# Swapping side chains on a minibinder for an Rrf2 family regulator

The target is a bacterial Rrf2 family transcriptional regulator.

Target sequence: MKVKKSAAYALHALMYMVRHSTQLPATTDIIAKAEGIPSNYLAKIFQQLVKARFVKAVKTKNRGYVFARAPEEISLLELFEVMEGGPLFDDCFLRHCQCGGTQENCRIFSVWTDATKGVKEILEETTVAAAAWSHPEHRFLSLPESLAESKNKKTTKQDQLDTTVL

Starting minibinder sequence: MDQKIAEKYLKRAEKLLKEIRKHAEDMSAEELRKIALKIAFIFNYLLVDLYEEMSPKLKARFAKNKEELAKLWKKYIEQ

Here is the predicted structure of the unmutated complex.
């Protein structure tokens, strides 16, 4: 099973932000250049990430994006399901079966569920922060797009910092 | 008041910076990364939600703490 290209770009962009946390806010143009991601595509990805409240835009003197949630609290499964637009592992392998197959009465369903259980658990237990520290630094080999100014989203007030610090 | 809240979080960040300064040689890389990310997240909150409410004195203190985190990050995290 492969995730969409947008999901892969989203993860690498967030891992960049973890590794360069003292240089945030970061624009999508800076991240795209560093990671080898097409700039216009990354801007669209960040619109999704803002909507999901993984990041937020900073519009003041230091334009760019920061994390809206602690990256140690964002699981890979959660990120990928947002980018995919739904659950990754809750369906039959065949995906179009409305035949009433279950774990107990369908060998295809049970084999798929068993084969993917460990992968789902690993993705649930792995955070964006943990992935960033265990991932070798490298970049995608696609051609860079132009360095256009990113469009900023409105900044949203957050009062959950106490849970992050304590 | 937002000024009082900003000082509260800046003090928390300063305590965490002190822990790194005193104990970094005894901490694992994972422990250092976790504490450093907590500090960075506090700074995101201060910058995004509270900065315009901070006094010039508190802004200067914030800037000093950001510079210190950047130095510790380069020394212990980027290695």
């Amino acid at each position: 099973m492969k995730v969409k290209k947008s999901a892969a770009y989203a993860l690498h962009a967030l891992m960049y932000m973890v590794r360069h946390s003292t240089q945030l806010p970061a624009t999508t143009d800076i991240i795209a250049k560093a990671e080898g991601i097409p700039s216009n595509y990354l801007a669209k990805i960040f619109q999704q990430l803002v909507k999901a409240r993984f990041v937020k835009a900073v519009k003041t003197k230091n334009r760019g994006y920061v994390f809206a949630r602690a990256p140690e609290e964002i699981s890979l499964l959660e990120l990928f399901e947002v980018m995919e637009g739904g659950p990754l592992f809750d369906d039959c392998f065949l995906r179009h079966c409305q035949c009433g197959g279950t774990q107990e009465n369908c060998r295809i369903f049970s084999v798929w569920t068993d084969a993917t259980k460990g992968v789902k658990e690993i993705l649930e237990e792995t955070t964006v922060a943990a992935a960033a520290w265990s991932h070798p630094e490298h970049r995608f080999l696609s051609l860079p797009e132009s360095l256009a100014e990113s469009k900023n989203k409105k900044t949203t007030k957050q009062d959950q910092l106490d849970t992050t610090v304590l | 008041m937002d000024q009082k809240i900003a000082e509260k979080y800046l003090k928390r960040a300063e305590k965490l910076l002190k822990e790194i300064r005193k104990h970094a040689e005894d901490m694992s890389a994972e422990e250092l990364r976790k504490i450093a990310l907590k500090i960075a997240f506090i700074f995101n909150y201060l910058l995004v939600d509270l900065y315009e409410e901070m006094s010039p004195k508190l802004k200067a203190r914030f800037a000093k703490n950001k510079e210190e985190l950047a130095k510790l990050w380069k020394k212990y995290i980027e290695q």

All structures here are computed, so every effect on binding is a prediction rather than a measurement.

## 1. F41Y

Each candidate is compared with its parent, the best design so far, initially the starting sequence. F41Y adds a hydroxyl to a ring on binder helix 2 that rests against target F67, A68, R69 and A70.

Predicted affinity is lower, and the swap is dropped. The tyrosine hydrogen-bonds to the backbone of target A68, but it loses target F67 and the binder shifts. In this setting, the new bond may not repay the disturbed packing.

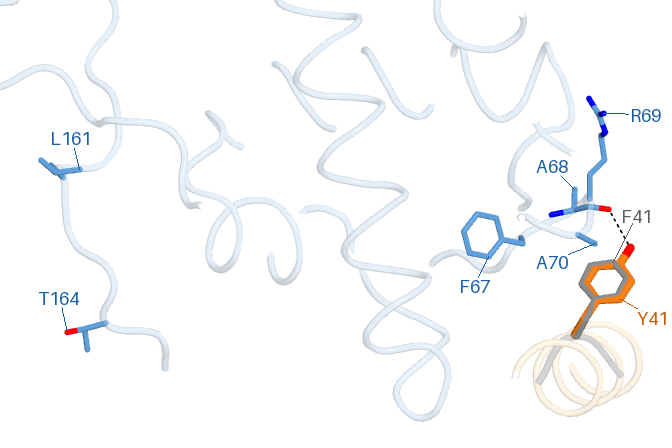
F41Y beside target F67, A68, R69 and A70, with the old side chain in gray, the new one in orange and target residues in blue. Throughout, dashed lines are the polar contacts of just the one model drawn; the discussion ignores those that don't recur across predictions.

## 2. N44H/Y45W/D49S

All three swaps lie on binder helix 2. In the parent, N44 touches target V66, Y45 has no consistent partner, and D49 forms a salt bridge with target K56.

The candidate has lower predicted affinity and is set aside. It cannot be placed reliably on the target, so its contacts are unknown. Losing the charge pair could be responsible, as could crowding by the larger rings.

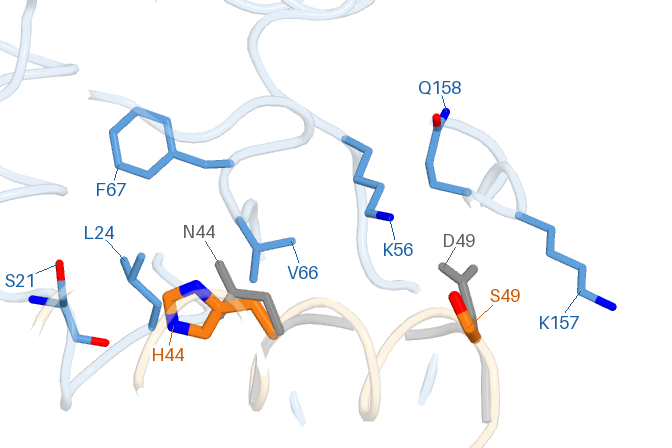
N44H and D49S overlaid on the parent's pose, near target S21, K56, V66 and F67.

## 3. R12K/K38D/L69Y

Binder R12 on helix 1 and K38 on helix 2 make no lasting contact with the target, while L69 on helix 3 leans against target T22.

Predicted affinity is far lower, so the parent stays. No dependable bound arrangement emerges. Tyrosine may be too bulky beside target T22, and K38D reverses a charge in the neighborhood of the acidic target E72, but these effects cannot be separated.

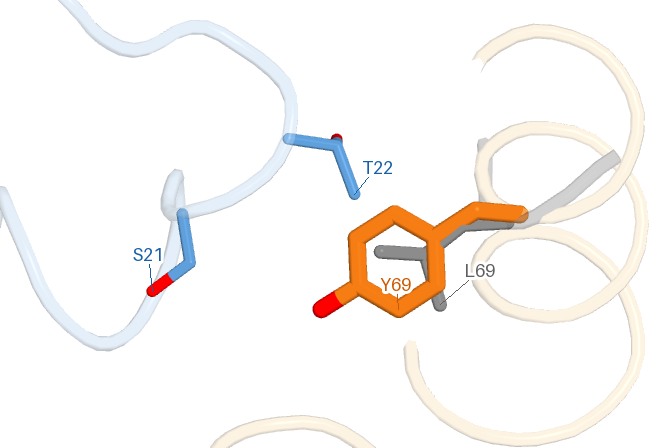
L69Y superimposed on the parent's pose, beside target S21 and T22.

## 4. D49S/L69T/I77M

This candidate replaces binder D49, the salt-bridge partner of target K56, and two helix 3 residues: L69, which meets target T22, and I77, which meets target W133.

It is rejected with much lower predicted affinity, and its position on the target is uncertain. D49S also appears in candidate 2, which casts suspicion on the loss of the salt bridge, though other swaps accompany it both times.

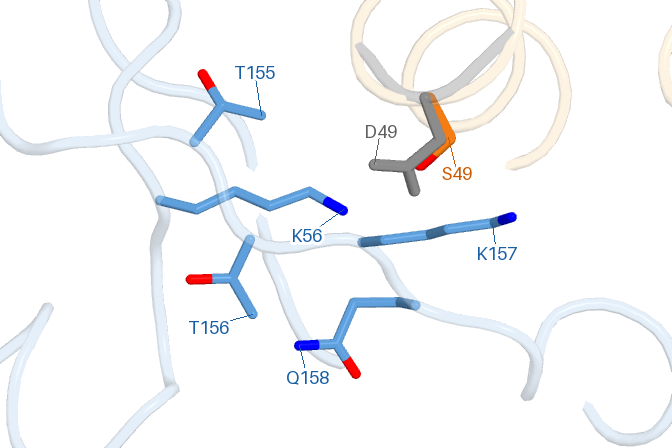
D49S laid over the parent's pose, with target K56 and T155 through Q158.

## 5. L37G

Binder L37, on helix 2, nestles among target V18, E72 and W133. Swapping it for glycine removes the side chain altogether.

Predicted affinity comes out lower, and leucine is retained. The model finds no convincing placement. Because this swap stands alone, the loss belongs to position 37: glycine probably gives up hydrophobic packing, and its flexibility may also loosen the helix.

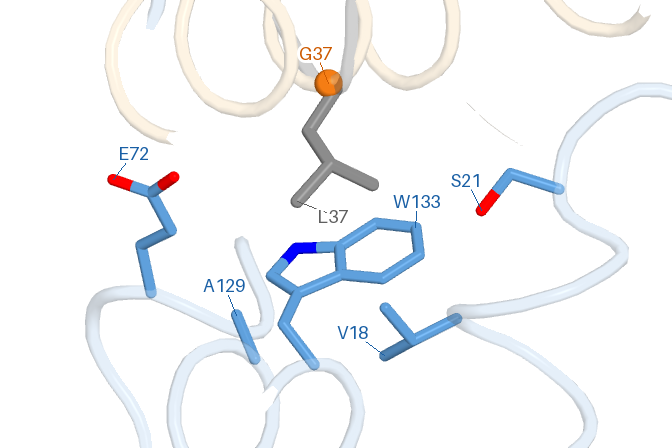
L37G mapped onto the parent's pose, among target V18, E72 and W133.

## 6. R12D/F41I/V48I

Binder R12, which has no regular target partner, becomes acidic. Isoleucine replaces both binder F41, which lies along target F67 through A70, and V48, which touches target K56.

The result is lower predicted affinity, leaving the parent in place. The new contacts are too uncertain to read. A branched aliphatic side chain may be a poor substitute for the broad ring at position 41, although either of the other swaps could contribute.

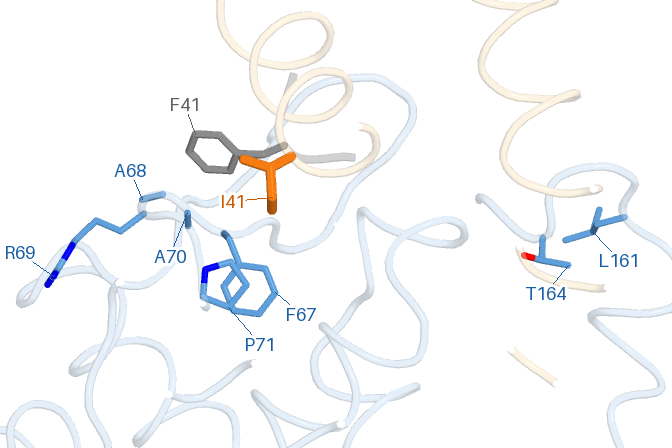
F41I next to target F67 through P71.

## 7. I5E/K34S/V48A

Binder I5, on helix 1, makes no persistent target contact. On helix 2, K34 only grazes target E72, and V48 sits against target K56.

Predicted affinity is higher, and this candidate becomes the parent. The binder shifts, with S34 hydrogen-bonding to target E72 and A48 lightly brushing target K56, V58 and V66. Shorter side chains may let helix 2 settle more comfortably, but no single swap can take the credit.

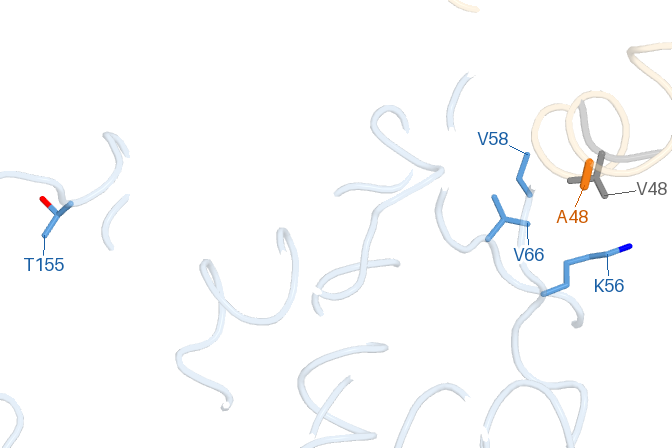
V48A facing target K56, V58 and V66.

## 8. S34A/E52D/W73L

Binder S34 hydrogen-bonds to target E72, and E52 just reaches target T60. On helix 3, binder W73 lies against target S21, T22 and W133 and hydrogen-bonds to the backbone of target R19.

With all three replaced, predicted affinity is far lower, and none is kept. There is no trustworthy model of the complex. W73L is a plausible cause, since leucine has neither the broad surface nor the NH of an indole, though S34A also removes a hydrogen-bonding group.

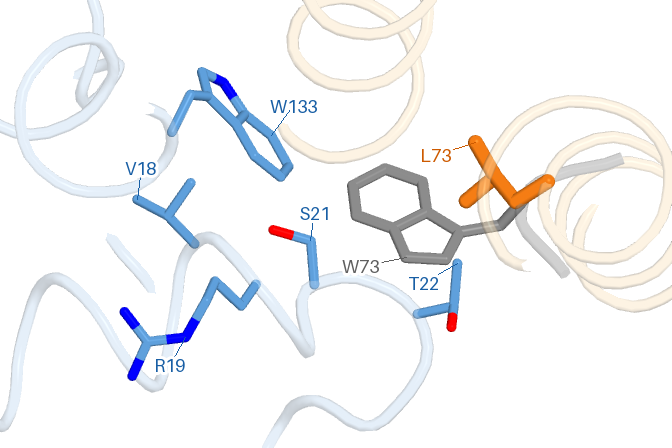
W73L overlaid on the parent's pose, near target R19, S21, T22 and W133.

## 9. K11R

This swap exchanges one positive side chain for another on binder helix 1, where K11 has no stable target contact.

Predicted affinity is essentially unchanged, and the parent keeps its lysine. Arginine finds no partner either, as seems reasonable for a conservative change away from the interface.

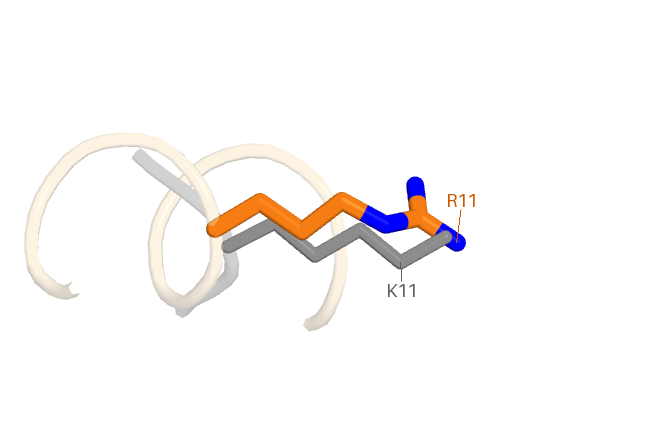
K11R on the binder, with no target residue near enough to draw.

## 10. F41Y/L69S/A70N

Binder F41, lying along target F67 through A70, again becomes tyrosine. On binder helix 3, polar residues replace L69, which rests on target T22, and A70, which skims it.

The combination gives higher predicted affinity and is carried forward. Binder Y41 hydrogen-bonds to the backbone of target A68, this time retaining target F67, while S69 and N70 touch target T22 only lightly. Elsewhere, binder K38 gains a salt bridge to target E72, and N44 a hydrogen bond to the backbone of target S21. Binder L37 trades target W133 for P71, and W73 loses its bond to target R19.

Since F41Y alone is unfavorable in candidate 1, the gain may come from the helix 3 swaps letting the interface readjust.

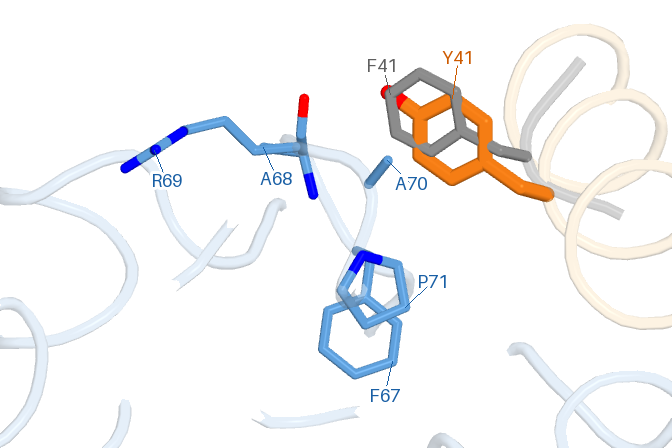
F41Y alongside target F67 through P71.

## 11. R33W/L37V/W73L

Binder R33, on helix 2, lies against target W133, as does binder W73, which also covers target S21 and T22. Binder L37 contacts target V18, P71 and E72.

Predicted affinity falls far below the parent's, and the swaps are discarded. The binder has no well-defined placement. Shrinking positions 37 and 73 probably leaves gaps that a new ring at 33 cannot fill, in keeping with candidates 5 and 8.

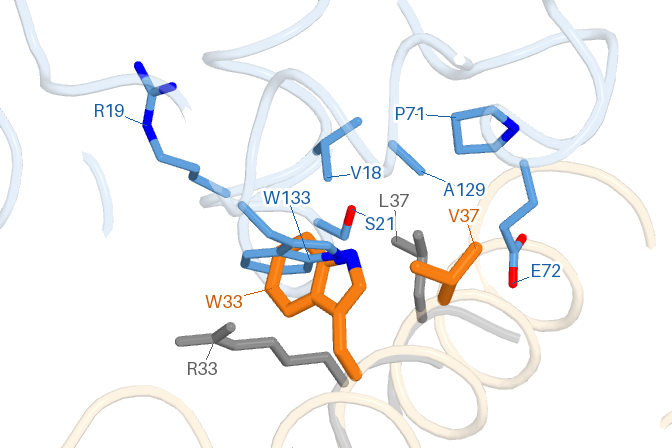
L37V and R33W superimposed on the parent's pose, with target V18, P71, E72 and W133.

## 12. F62Y/S69L/E78D

Neither binder F62 on helix 3 nor E78 in the terminal loop has a steady target partner. S69L restores leucine where serine now brushes target T22.

Much lower predicted affinity rules this candidate out. Binder L69 presses on target T22 again, D78 grazes target R19, and Y62 remains unengaged. Binder Y45 gains contact with target K56 and A68, but Y41 loses target F67, L47 loses target P25, and K66 loses its hydrogen bond to the backbone of target T22. Bulk at binder position 69 may disturb the wider fit, although that swap is not isolated.

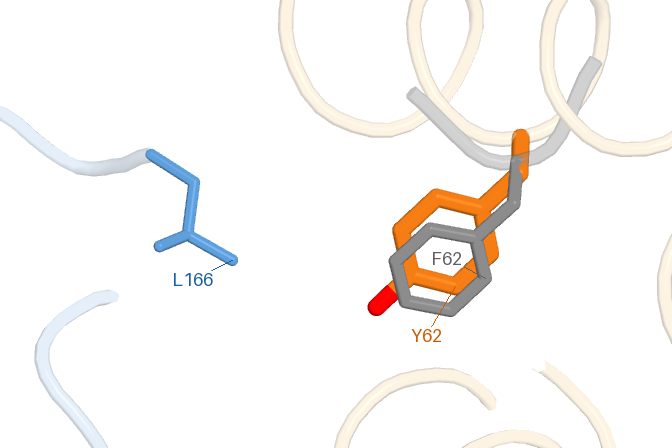
F62Y shown with target L166.

## 13. Y45S

Binder Y45, on helix 2, makes only glancing contact with target K56. Serine keeps a hydroxyl but removes the ring.

Predicted affinity is higher, making this the new parent. S45 lightly touches target K56 and F67, and nearby binder A48 now sits more firmly against K56. The ring may have been hindering a close approach, so trimming one side chain seems to improve a neighbor's fit.

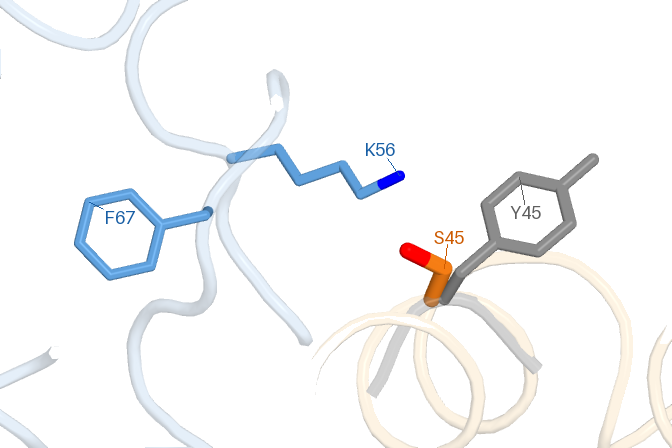
Y45S beside target K56 and F67.

## 14. L37D/K38L/A48V

Along binder helix 2, L37 fits against target V18, P71 and E72, K38 pairs with the charge of that same E72, and A48 meets target K56.

This candidate's predicted affinity is far lower, so the parent stands. Without a reliable bound structure, the explanation rests on chemistry. Aspartate would put a negative charge on a partly hydrophobic patch beside target E72, just as K38L removes the compensating positive charge. Valine may add crowding at position 48.

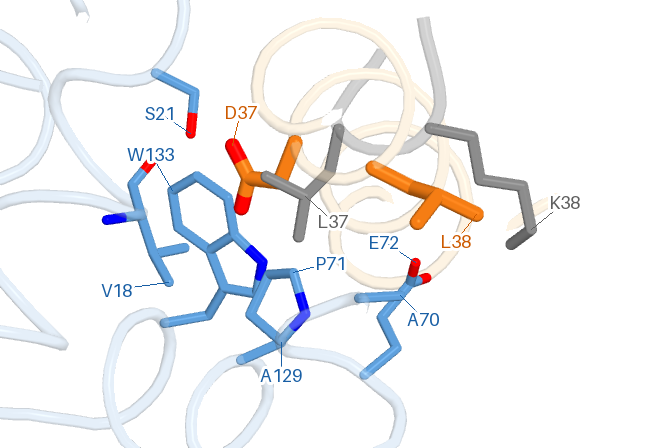
L37D and K38L laid over the parent's pose, near target V18, P71, E72 and W133.

## 15. L47P/D49G/E78W

Binder L47, on helix 2, touches target P25, and D49 forms the salt bridge to target K56. In the current parent, binder E78 rests against target L166.

Predicted affinity is much lower, and the swaps go no further. Where the binder would sit is unclear. Proline and glycine both tend to destabilize helices, so damage to helix 2 and loss of the salt bridge are likely causes. The tryptophan's own effect is unknown.

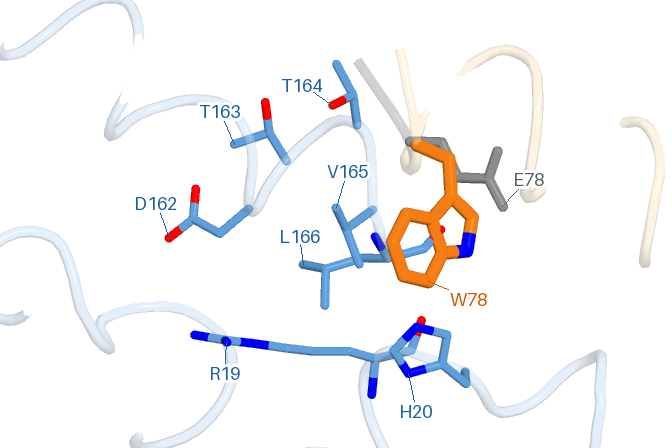
E78W mapped onto the parent's pose, with target R19, H20 and D162 through L166.

## 16. Y41F

This reversal removes only the hydroxyl of binder Y41, which lies along target F67 through A70 and hydrogen-bonds to the backbone of target A68.

Predicted affinity stays about the same, and the parent keeps tyrosine. Phenylalanine covers the same target residues without the hydrogen bond. The ring therefore seems to do the useful work, which also suggests that the hydroxyl is not the main source of the gain in candidate 10.

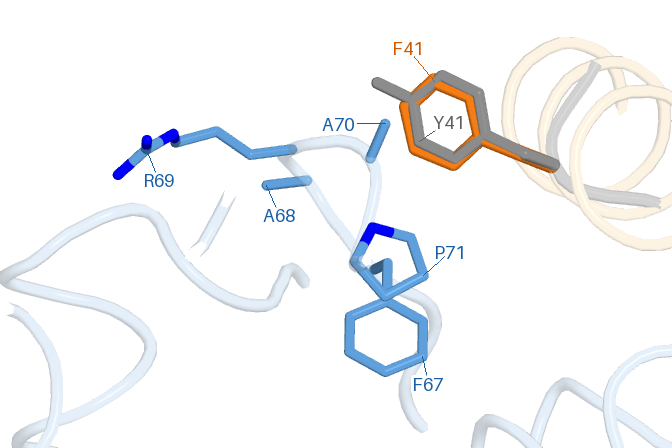
Y41F against target F67 through P71.

## 17. R33Q/I77L/E78I

Binder R33 and I77 contact target W133 from helices 2 and 3 respectively, while binder E78 touches target L166.

Far lower predicted affinity leaves the parent unchanged. The binder moves: Q33 still meets target W133, but L77 scarcely reaches it, and I78 has no steady partner. Looser packing around target W133 and the loss of target L166 could each contribute. Leucine and isoleucine are equal in size, but their different branching can matter against a flat ring.

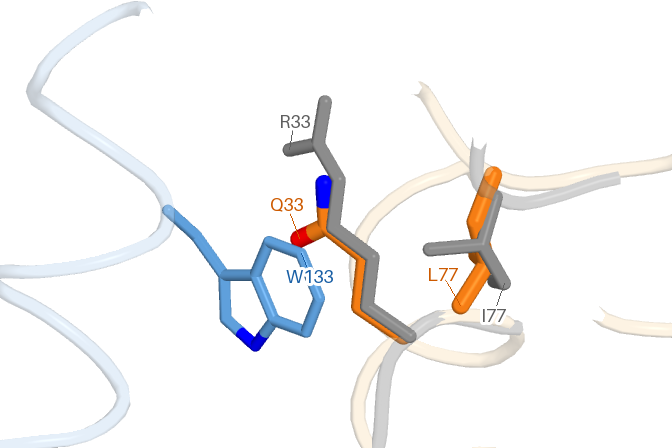
R33Q and I77L around target W133.

## 18. S34K/Y41F/E78D

Binder S34 hydrogen-bonds to target E72, Y41 covers target F67 through A70 and bonds to the A68 backbone, and E78 lies against target L166.

Predicted affinity is about level with the parent's, so the swaps are not adopted. Binder F41 preserves the ring contacts, K34 only brushes target E72, D78 grazes target R19, and K38 loses its salt bridge to target E72. These losses do not explain the even result, unless the contacts involved contribute little.

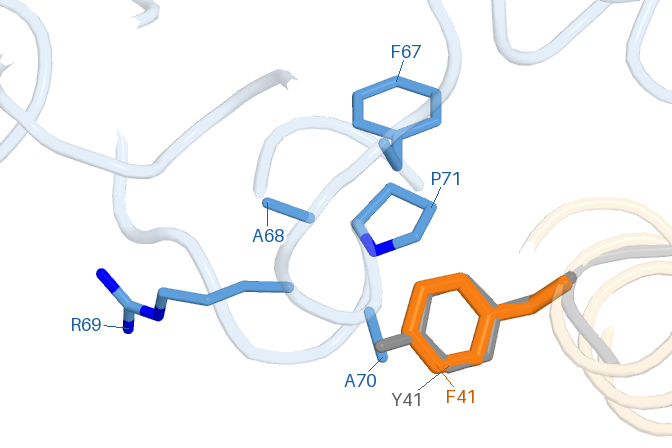
Y41F with target F67, A68, R69, A70 and P71.

## The resulting design

Candidate 13 is the best overall, carrying I5E/K34S/F41Y/Y45S/V48A/L69S/A70N. Its predicted affinity is far higher than that of the starting design, and its interface is modeled with confidence.

Final sequence: MDQKEAEKYLKRAEKLLKEIRKHAEDMSAEELRSIALKIAYIFNSLLADLYEEMSPKLKARFAKNKEESNKLWKKYIEQ

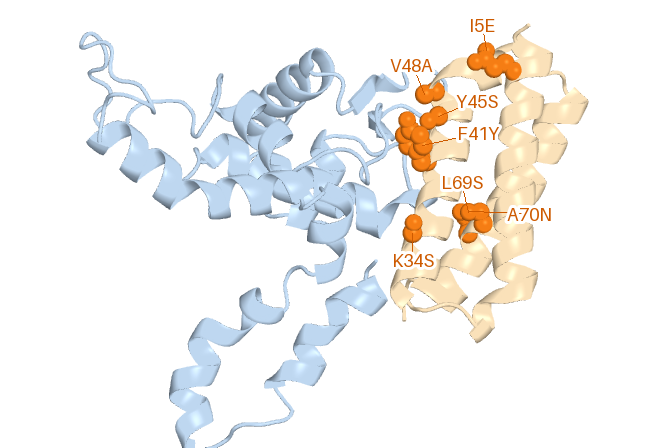
The whole final complex, with the target in pale blue, the binder in pale orange and side chains that differ from the start as orange spheres.

## What this target wants from a binder

The predictions favor an interface carried by binder helices 2 and 3. Single swaps support leucine at 37, against target V18, P71 and E72, and a small residue at 45. Position 41 appears to need an aromatic ring along target F67 through A70, with phenylalanine and tyrosine about equal in the final setting.

Combined swaps give less direct support for keeping binder R33, W73 and I77 around target W133, L47 against target P25, and an acidic D49 opposite target K56. They also favor small side chains at binder positions 48 and 69. The polar links from binder S34 and K38 to target E72 look more dispensable, as does the contact between binder E78 and target L166.

The predictions argue against shrinking binder L37 or W73, placing acidic residues near target E72, restoring bulk at binder position 69, and putting glycine or proline into helix 2.